User: The target is the PH domain of mouse SH3 domain-binding protein 2.

Target sequence: GVAKAGYLHKKGGTQLQLLKWPLRFVIIHKRCIYYFKSSTSASPQGAFSLSGYNRVMRAAEETTSNNVFPFKIIHISKKHRTWFFSASSEDERKSWMAFVRREIG

Starting minibinder: MSRKERQMAAIRRAAGIKRLALLDKLSVEVNRLLRKMNRKSAEEGDQEQKEREAAAILKRFKPKYEKIAAKENRALARVRAQ

A model of the two together, with the target as the first chain:
């Protein structure tokens, strides 16, 4: 099975998605993060490898009424995208961060 | 659980096994591509190029995922019609 699966809000790339992070079904599997528009979507909307990512941190600077429990996944090189997610609770943020850290190794 | 419920659960489980197998293959491709890019041009690499290449891999896999979903949906529809 996959290492972890569930819904997170994911910081998007469009102006609207930066303001209100869309809900995505997120899977951690084999050092990759996959995200889908919903748990019933046929195929992933996007993916990235955790290769080169070395930090997972709470992202307090991104906290809003819409993104209450944000965390970020940071690459060793500043040239690579930082990925931002928001969980539904502090317990879920802790759990997601732990599973990502485990996958990074 | 009823006979119909057991049949539908089995169909969903079989599709899930296929999806996981396809996700394994997809993971190999995504990890291999990004390791290669990190080695060749990590300091000079374009994040946009990495995202374009990941999107191309997903585009190749999309029909394979859609085929699994279509087969699952047809099988579920048959059970519901019984």
């Amino acid at each position: 099975g996959v290492a972890k699966a569930g819904y997170l809000h994911k910081k998007g790339g469009t102006q609207l998605q930066l303001l209100k992070w869309p809900l995505r079904f997120v899977i951690i599997h084999k050092r990759c993060i996959y995200y889908f528009k919903s748990s019933t979507s046929a195929s992933p909307q996007g993916a990235f490898s955790l290769s080169g990512y070395n930090r997972v941190m709470r992202a307090a600077e991104e906290t809003t009424s819409n993104n209450v429990f944000p965390f970020k996944i940071i690459h060793i090189s500043k040239k690579h995208r930082t990925w931002f997610f928001s969980a539904s609770s502090e317990d879920e943020r802790k759990s997601w961060m732990a599973f990502v850290r485990r996958e990074i190794g | 659980m009823s006979r119909k419920e057991r049949q539908m659960a089995a169909i969903r489980r079989a599709a899930g096994i296929k999806r996981l197998a396809l996700l394994d293959k997809l993971s190999v491709e995504v990890n291999r591509l990004l390791r290669k890019m990190n080695r060749k041009s990590a300091e000079e690499g374009d994040q946009e190029q990495k995202e374009r290449e990941a999107a191309a891999i997903l585009k190749r896999f999309k029909p394979k995922y859609e085929k699994i979903a279509a087969k699952e949906n047809r099988a579920l529809a048959r059970v519901r019609a019984q």

Advisor: Every structure and outcome here reflects a computed prediction of the interface, not a laboratory measurement.

User: What does the binder edit Glu51Tyr do in helix 2?

Advisor: It is predicted to weaken binding greatly. Glu51 forms a salt bridge with target Arg81, whereas tyrosine rests against target Arg81 and Trp83. Contacts also appear elsewhere, with target Phe48 and Lys79, but apparently none of this makes up for the lost charge pair.

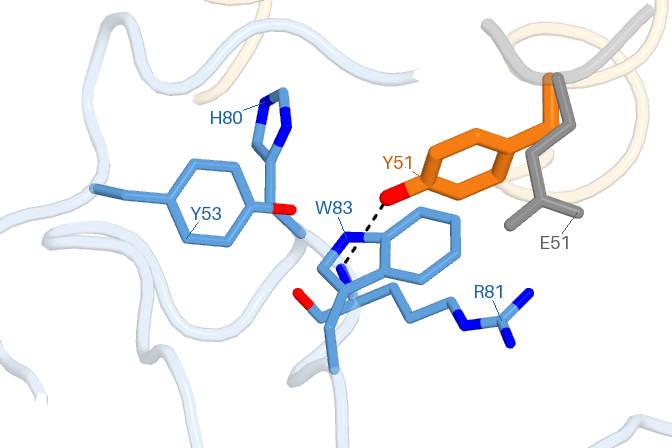
Glu51Tyr beside target Tyr53, His80, Arg81 and Trp83, with the old side chain gray, the new one orange and target residues blue. Throughout, dashed lines are the polar contacts of just the one model drawn; only those that persist from model to model count as bonds in the text.

User: What about Val30Ala, in helix 1?

Advisor: Predicted binding is much weaker. Val30 sits against target Cys32 and Ser49, both in strands, and with alanine the binder cannot be placed reliably. A lone methyl group probably leaves too much of that space empty.

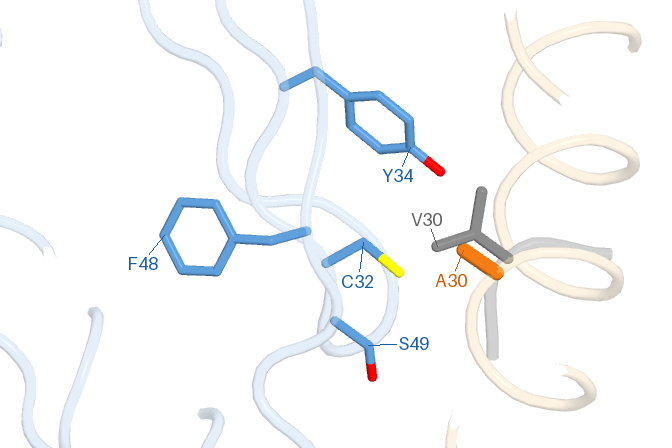
Val30Ala near target Cys32, Tyr34, Phe48 and Ser49.

User: And Asn31Ser, at the neighboring position?

Advisor: The predicted effect is strongly negative. Asn31 hydrogen-bonds to the target's Lys30 backbone and to its Ser49. The serine variant has no dependable binding arrangement, perhaps because the shorter side chain cannot bridge those partners.

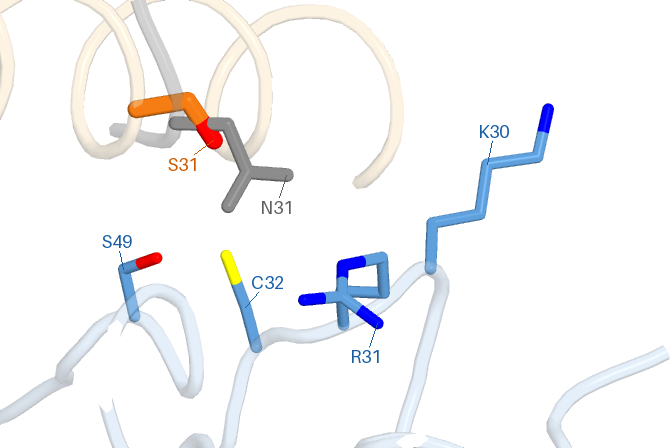
Asn31Ser near target Lys30, Arg31, Cys32 and Ser49.

User: How does Tyr65Met, in helix 2, fare?

Advisor: It is predicted to strengthen binding, and this variant becomes the working design. Tyr65 lies against target Ala42, Ser43 and Pro44. Methionine keeps the Ser43 and Pro44 contacts, and binder Lys62 now meets target Ser43 too. A flexible nonpolar chain may fit this loop more easily than a rigid ring.

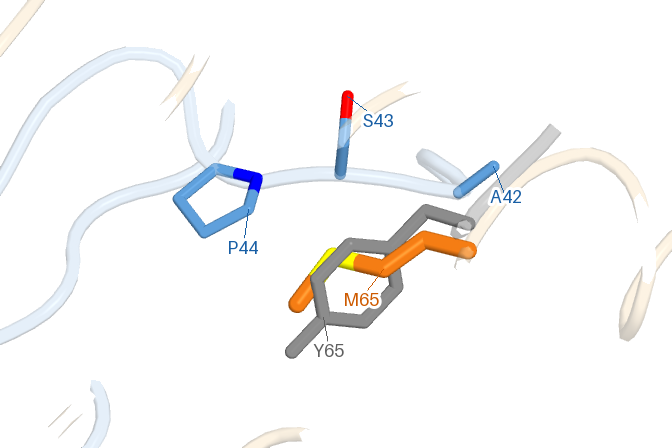
Tyr65Met beside target Ala42, Ser43 and Pro44.

User: With Met65 in place, what does Leu58Ala do?

Advisor: Predicted binding weakens sharply. Leu58, in helix 2, covers target Pro44, Gly46 and Ala47, where a loop runs into a strand. Alanine leaves the binder's placement uncertain, which suggests that these small target residues need a larger nonpolar partner to reach them.

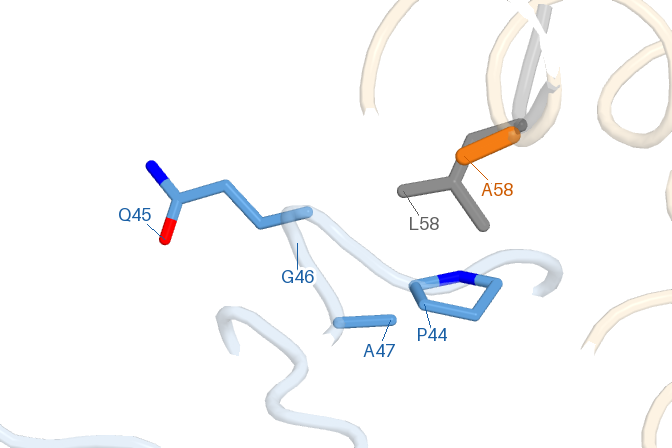
Leu58Ala laid onto the earlier design's pose, near target Pro44, Gly46 and Ala47.

User: What happens with Ser27Phe, in helix 1?

Advisor: This edit is predicted to weaken binding greatly. In the working design, Ser27 touches target Lys30 and hydrogen-bonds with target Tyr34. No trustworthy complex emerges with phenylalanine, which lacks the hydroxyl and is probably too bulky for such a close approach.

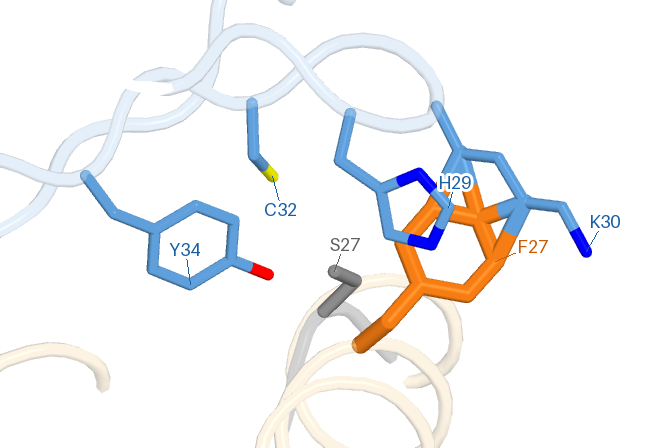
Ser27Phe among target His29, Lys30, Cys32 and Tyr34.

User: Back at position 31, how does Asn31Lys do?

Advisor: Its predicted effect is strongly negative. Lysine keeps the hydrogen bond to the target's Lys30 backbone and lies along its Arg31 and Cys32. However, the bond to target Ser49 disappears, as does binder Ser27's contact with Lys30. The broken bridge is a likely cause, and a positive charge beside Arg31 may add to the cost.

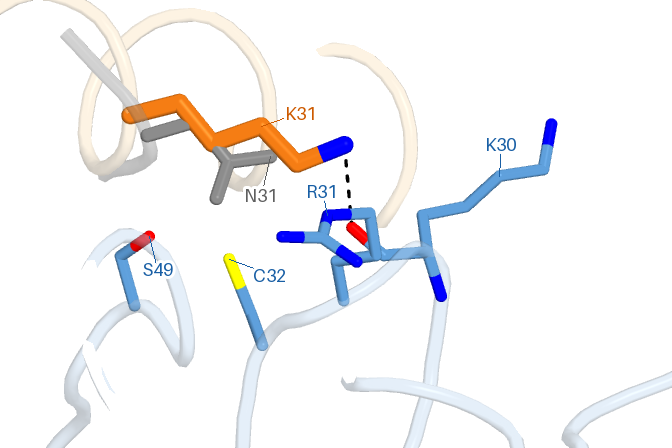
Asn31Lys near target Lys30, Arg31, Cys32 and Ser49.

User: The next step is Asp24Tyr, in helix 1. What is the outcome?

Advisor: Predicted binding is far weaker. Asp24 hydrogen-bonds to target His29, and with tyrosine it is unclear how the binder sits. A large neutral ring seems a poor substitute for a short carboxylate beside this histidine.

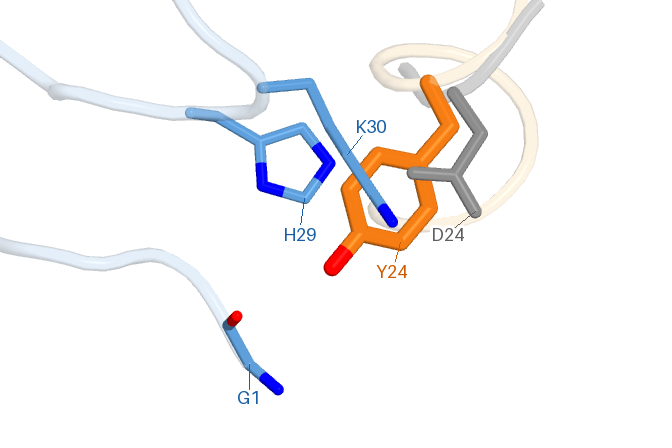
Asp24Tyr laid onto the earlier design's pose, near target Gly1, His29 and Lys30.

User: What does Leu58Val do?

Advisor: Predicted binding is essentially unchanged, so the working design keeps leucine. Valine only grazes target Pro44 and Ala47 and loses Gly46, while binder Asn38 gains a hydrogen bond to target Ser51. Valine may retain just enough nonpolar bulk, unlike alanine, or the new bond may offset the looser fit.

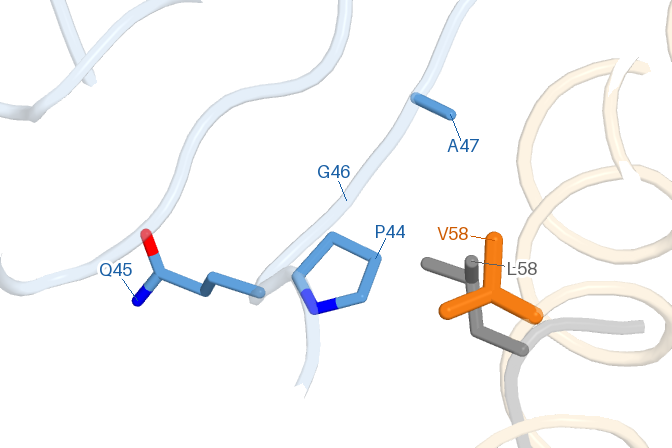
Leu58Val beside target Pro44, Gln45, Gly46 and Ala47.

User: How about Asp24Gln?

Advisor: It is predicted to weaken binding by a wide margin. Where aspartate bonds to target His29, glutamine yields no reliable complex. Since glutamine can also form hydrogen bonds, aspartate's charge or shorter reach may be what matters.

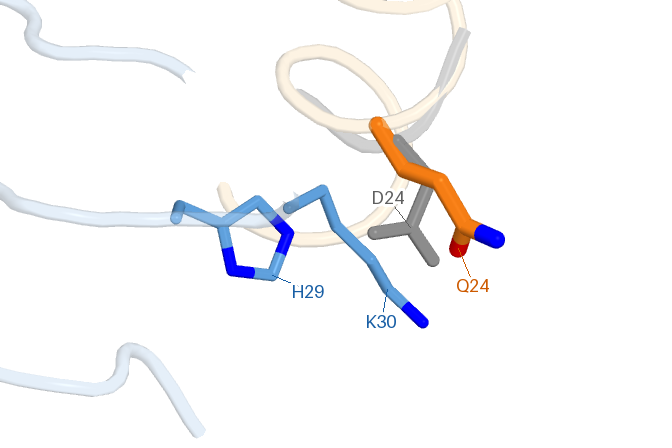
Asp24Gln laid onto the earlier design's pose, near target His29 and Lys30.

User: And Asn31Val?

Advisor: The predicted effect is large and negative. Valine's side chain cannot make asparagine's hydrogen bonds to target Lys30 and Ser49, and the binder's position becomes doubtful. Together with serine and lysine, it points to a need for a polar group that reaches both partners.

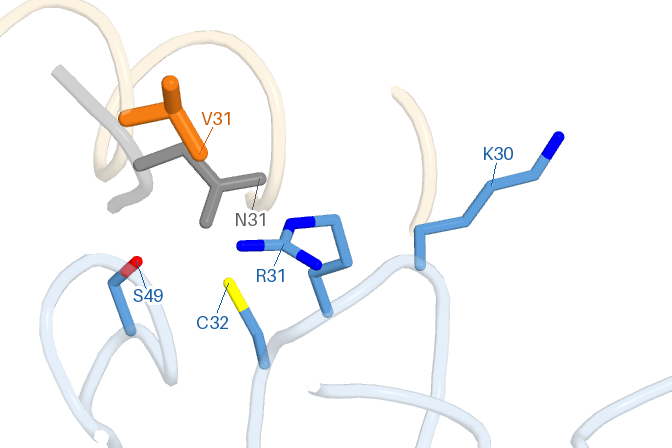
Asn31Val near target Lys30, Arg31, Cys32 and Ser49.

User: What comes of Asp24His?

Advisor: Predicted binding is much weaker. Histidine merely brushes target His29 and Lys30, without the hydrogen bond, and binder Ser27 loses its contact with Lys30. Tyrosine, glutamine and histidine are all larger than aspartate and lack its negative charge, so these steps cannot separate size from charge.

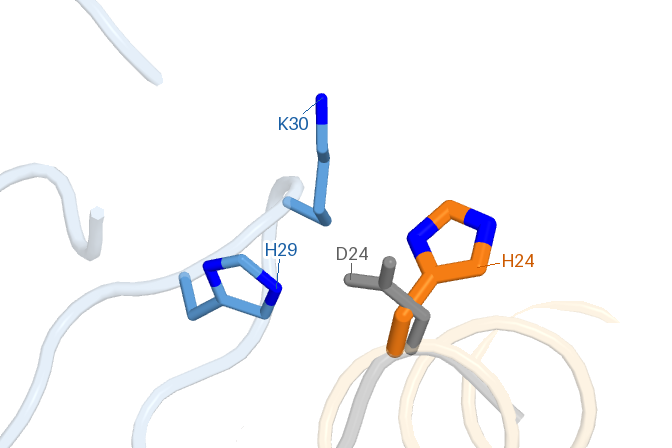
Asp24His beside target His29 and Lys30.

User: How does Leu58Tyr compare with the working design?

Advisor: It is predicted to weaken binding greatly. Leucine's fit over target Pro44, Gly46 and Ala47 gives way to an unresolved arrangement. With alanine also disfavored and valine tolerated, this patch appears to suit a medium-sized aliphatic side chain.

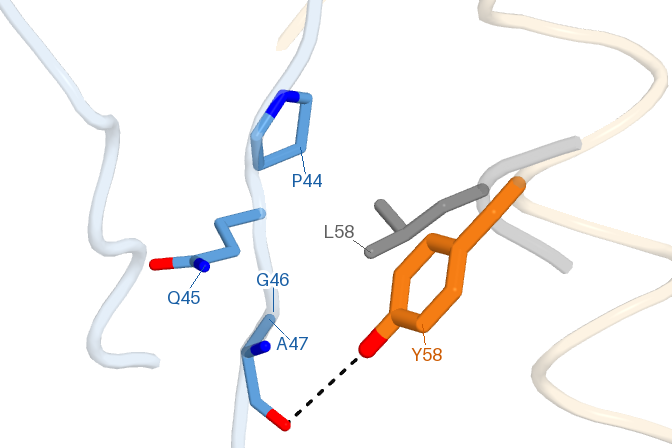
Leu58Tyr beside target Pro44, Gln45, Gly46 and Ala47.

User: What about Leu20Phe, in helix 1?

Advisor: The predicted effect is strongly negative. Leu20 touches target Gly1, at the start of the chain shown, and phenylalanine touches both Gly1 and Val2. These contacts do not explain the drop.

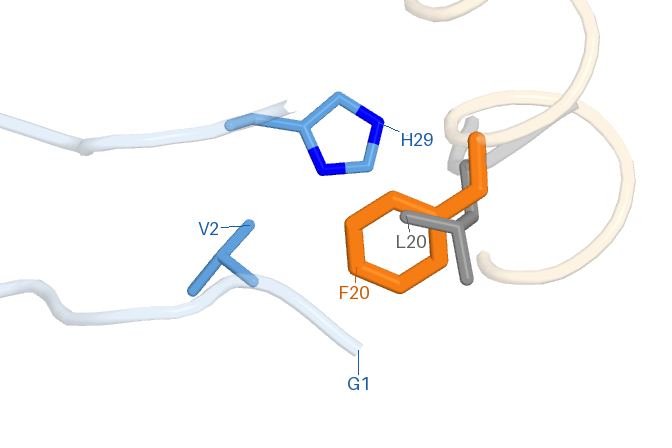
Leu20Phe near target Gly1, Val2 and His29.

User: What does Asp46Val do, early in helix 2?

Advisor: Predicted binding is stronger, and Val46 joins Met65 in the working design. Asp46 has no consistent contact with the target, whereas valine nestles against its loop residues Lys79 and His80. Binder Gln47 also picks up contact with His80. Although lysine and histidine are polar, their carbon chain and ring face offer surfaces for a nonpolar group, which may explain the gain.

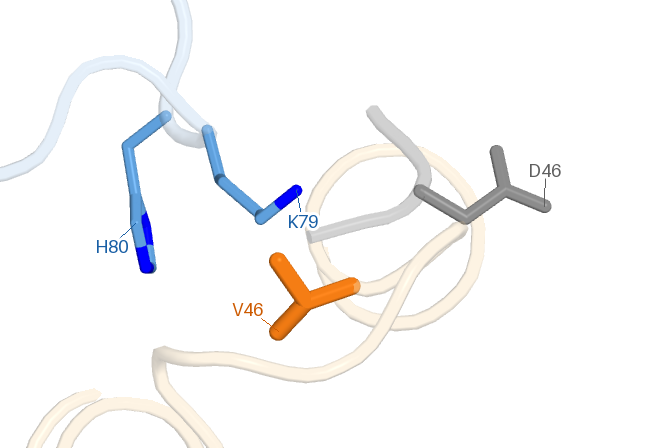
Asp46Val beside target Lys79 and His80.

User: From there, what happens with Leu34Gly, in helix 1?

Advisor: It is predicted to strengthen binding and is carried forward. Leu34 leans on target Ser49, which glycine hardly reaches. In the binder's connecting loop, however, Ser41 gains a hydrogen bond to target His80, and Ala42 gains a backbone hydrogen bond to target Lys79. Glycine usually destabilizes a helix, but removing bulk here may let that loop settle against the target.

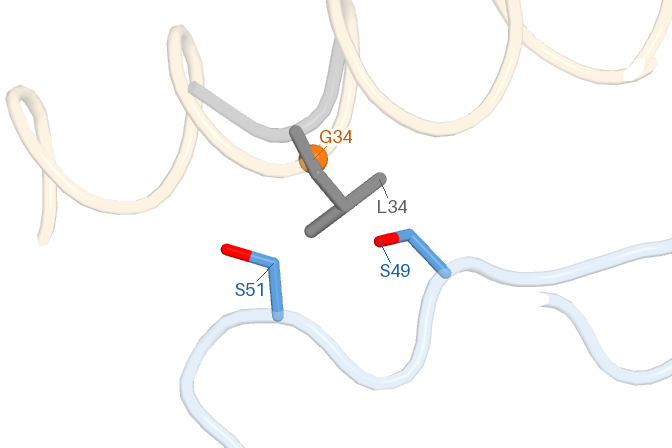
Leu34Gly near target Ser49 and Ser51.

User: How does Met65Gln fare?

Advisor: The predicted effect is neutral, and Met65 stays. Glutamine keeps methionine's contact with target Ser43 but not with Pro44, and binder Leu58 also loses Pro44. The position seems to tolerate a flexible chain of similar length, even a polar one.

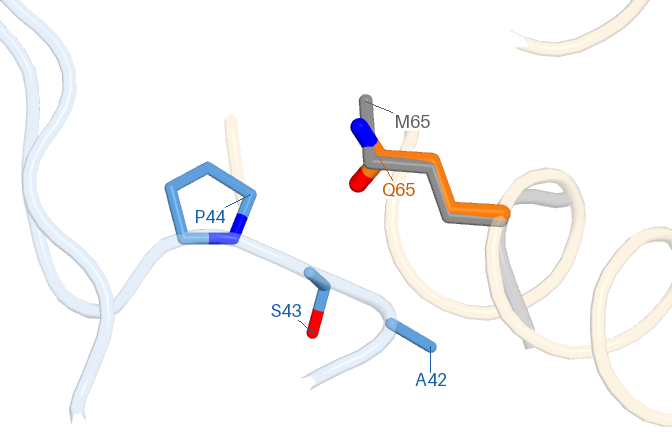
Met65Gln beside target Ala42, Ser43 and Pro44.

User: And Leu20Tyr?

Advisor: Predicted binding stays about the same, so Leu20 remains. Tyrosine keeps the contact with target Gly1 and adds Val2, just as phenylalanine does. Its hydroxyl might suit a partly exposed site, but the contacts do not show why the two rings fare so differently.

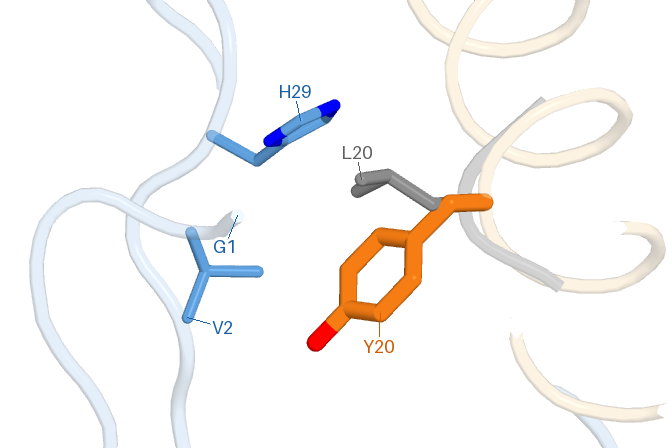
Leu20Tyr near target Gly1, Val2 and His29.

User: Which design comes out best overall?

Advisor: The one carrying Leu34Gly + Asp46Val + Tyr65Met. Its predicted binding is much stronger than the starting design's, and its interface is modelled with confidence.

Final sequence: MSRKERQMAAIRRAAGIKRLALLDKLSVEVNRLGRKMNRKSAEEGVQEQKEREAAAILKRFKPKMEKIAAKENRALARVRAQ

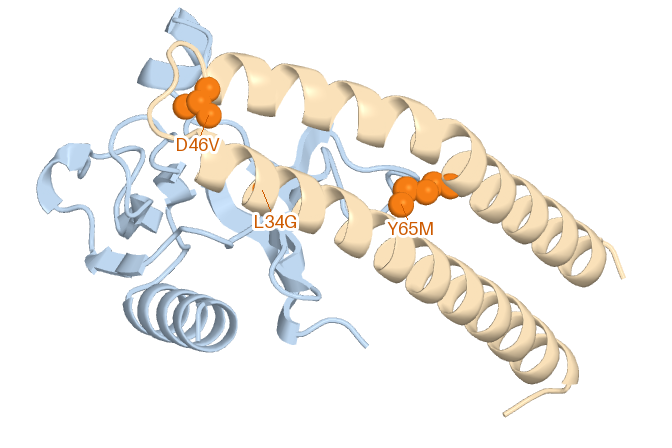
The whole final complex, with the target pale blue, the binder pale orange and the side chains that differ from the start as orange spheres.

User: What does this target want from a binder?

Advisor: Along binder helix 1, the predictions favor compact, closely matched side chains: a short acid at 24 for target His29, a small hydroxyl at 27 for target Tyr34, valine at 30 against target Cys32, Phe48 and Ser49, and asparagine at 31 to bridge the target's Lys30 backbone and Ser49. Binder Leu23 and Leu26 also lie against Tyr34, though no step tests them. At 34, glycine is favored over leucine, possibly because it helps the binder's loop reach the target.

Along helix 2, they favor valine over aspartate at 46 against target Lys79 and His80, an acid at 51 for target Arg81, a medium aliphatic residue at 58 over target Pro44, Gly46 and Ala47, and a flexible chain at 65 beside target Ser43.

They disfavor aromatic rings at binder positions 24, 27, 51 and 58, phenylalanine at 20, and trimming 30 or 58 to alanine. They also argue against swapping Asp24 or Asn31 on polarity alone, since even the polar replacements tried there sharply weaken predicted binding.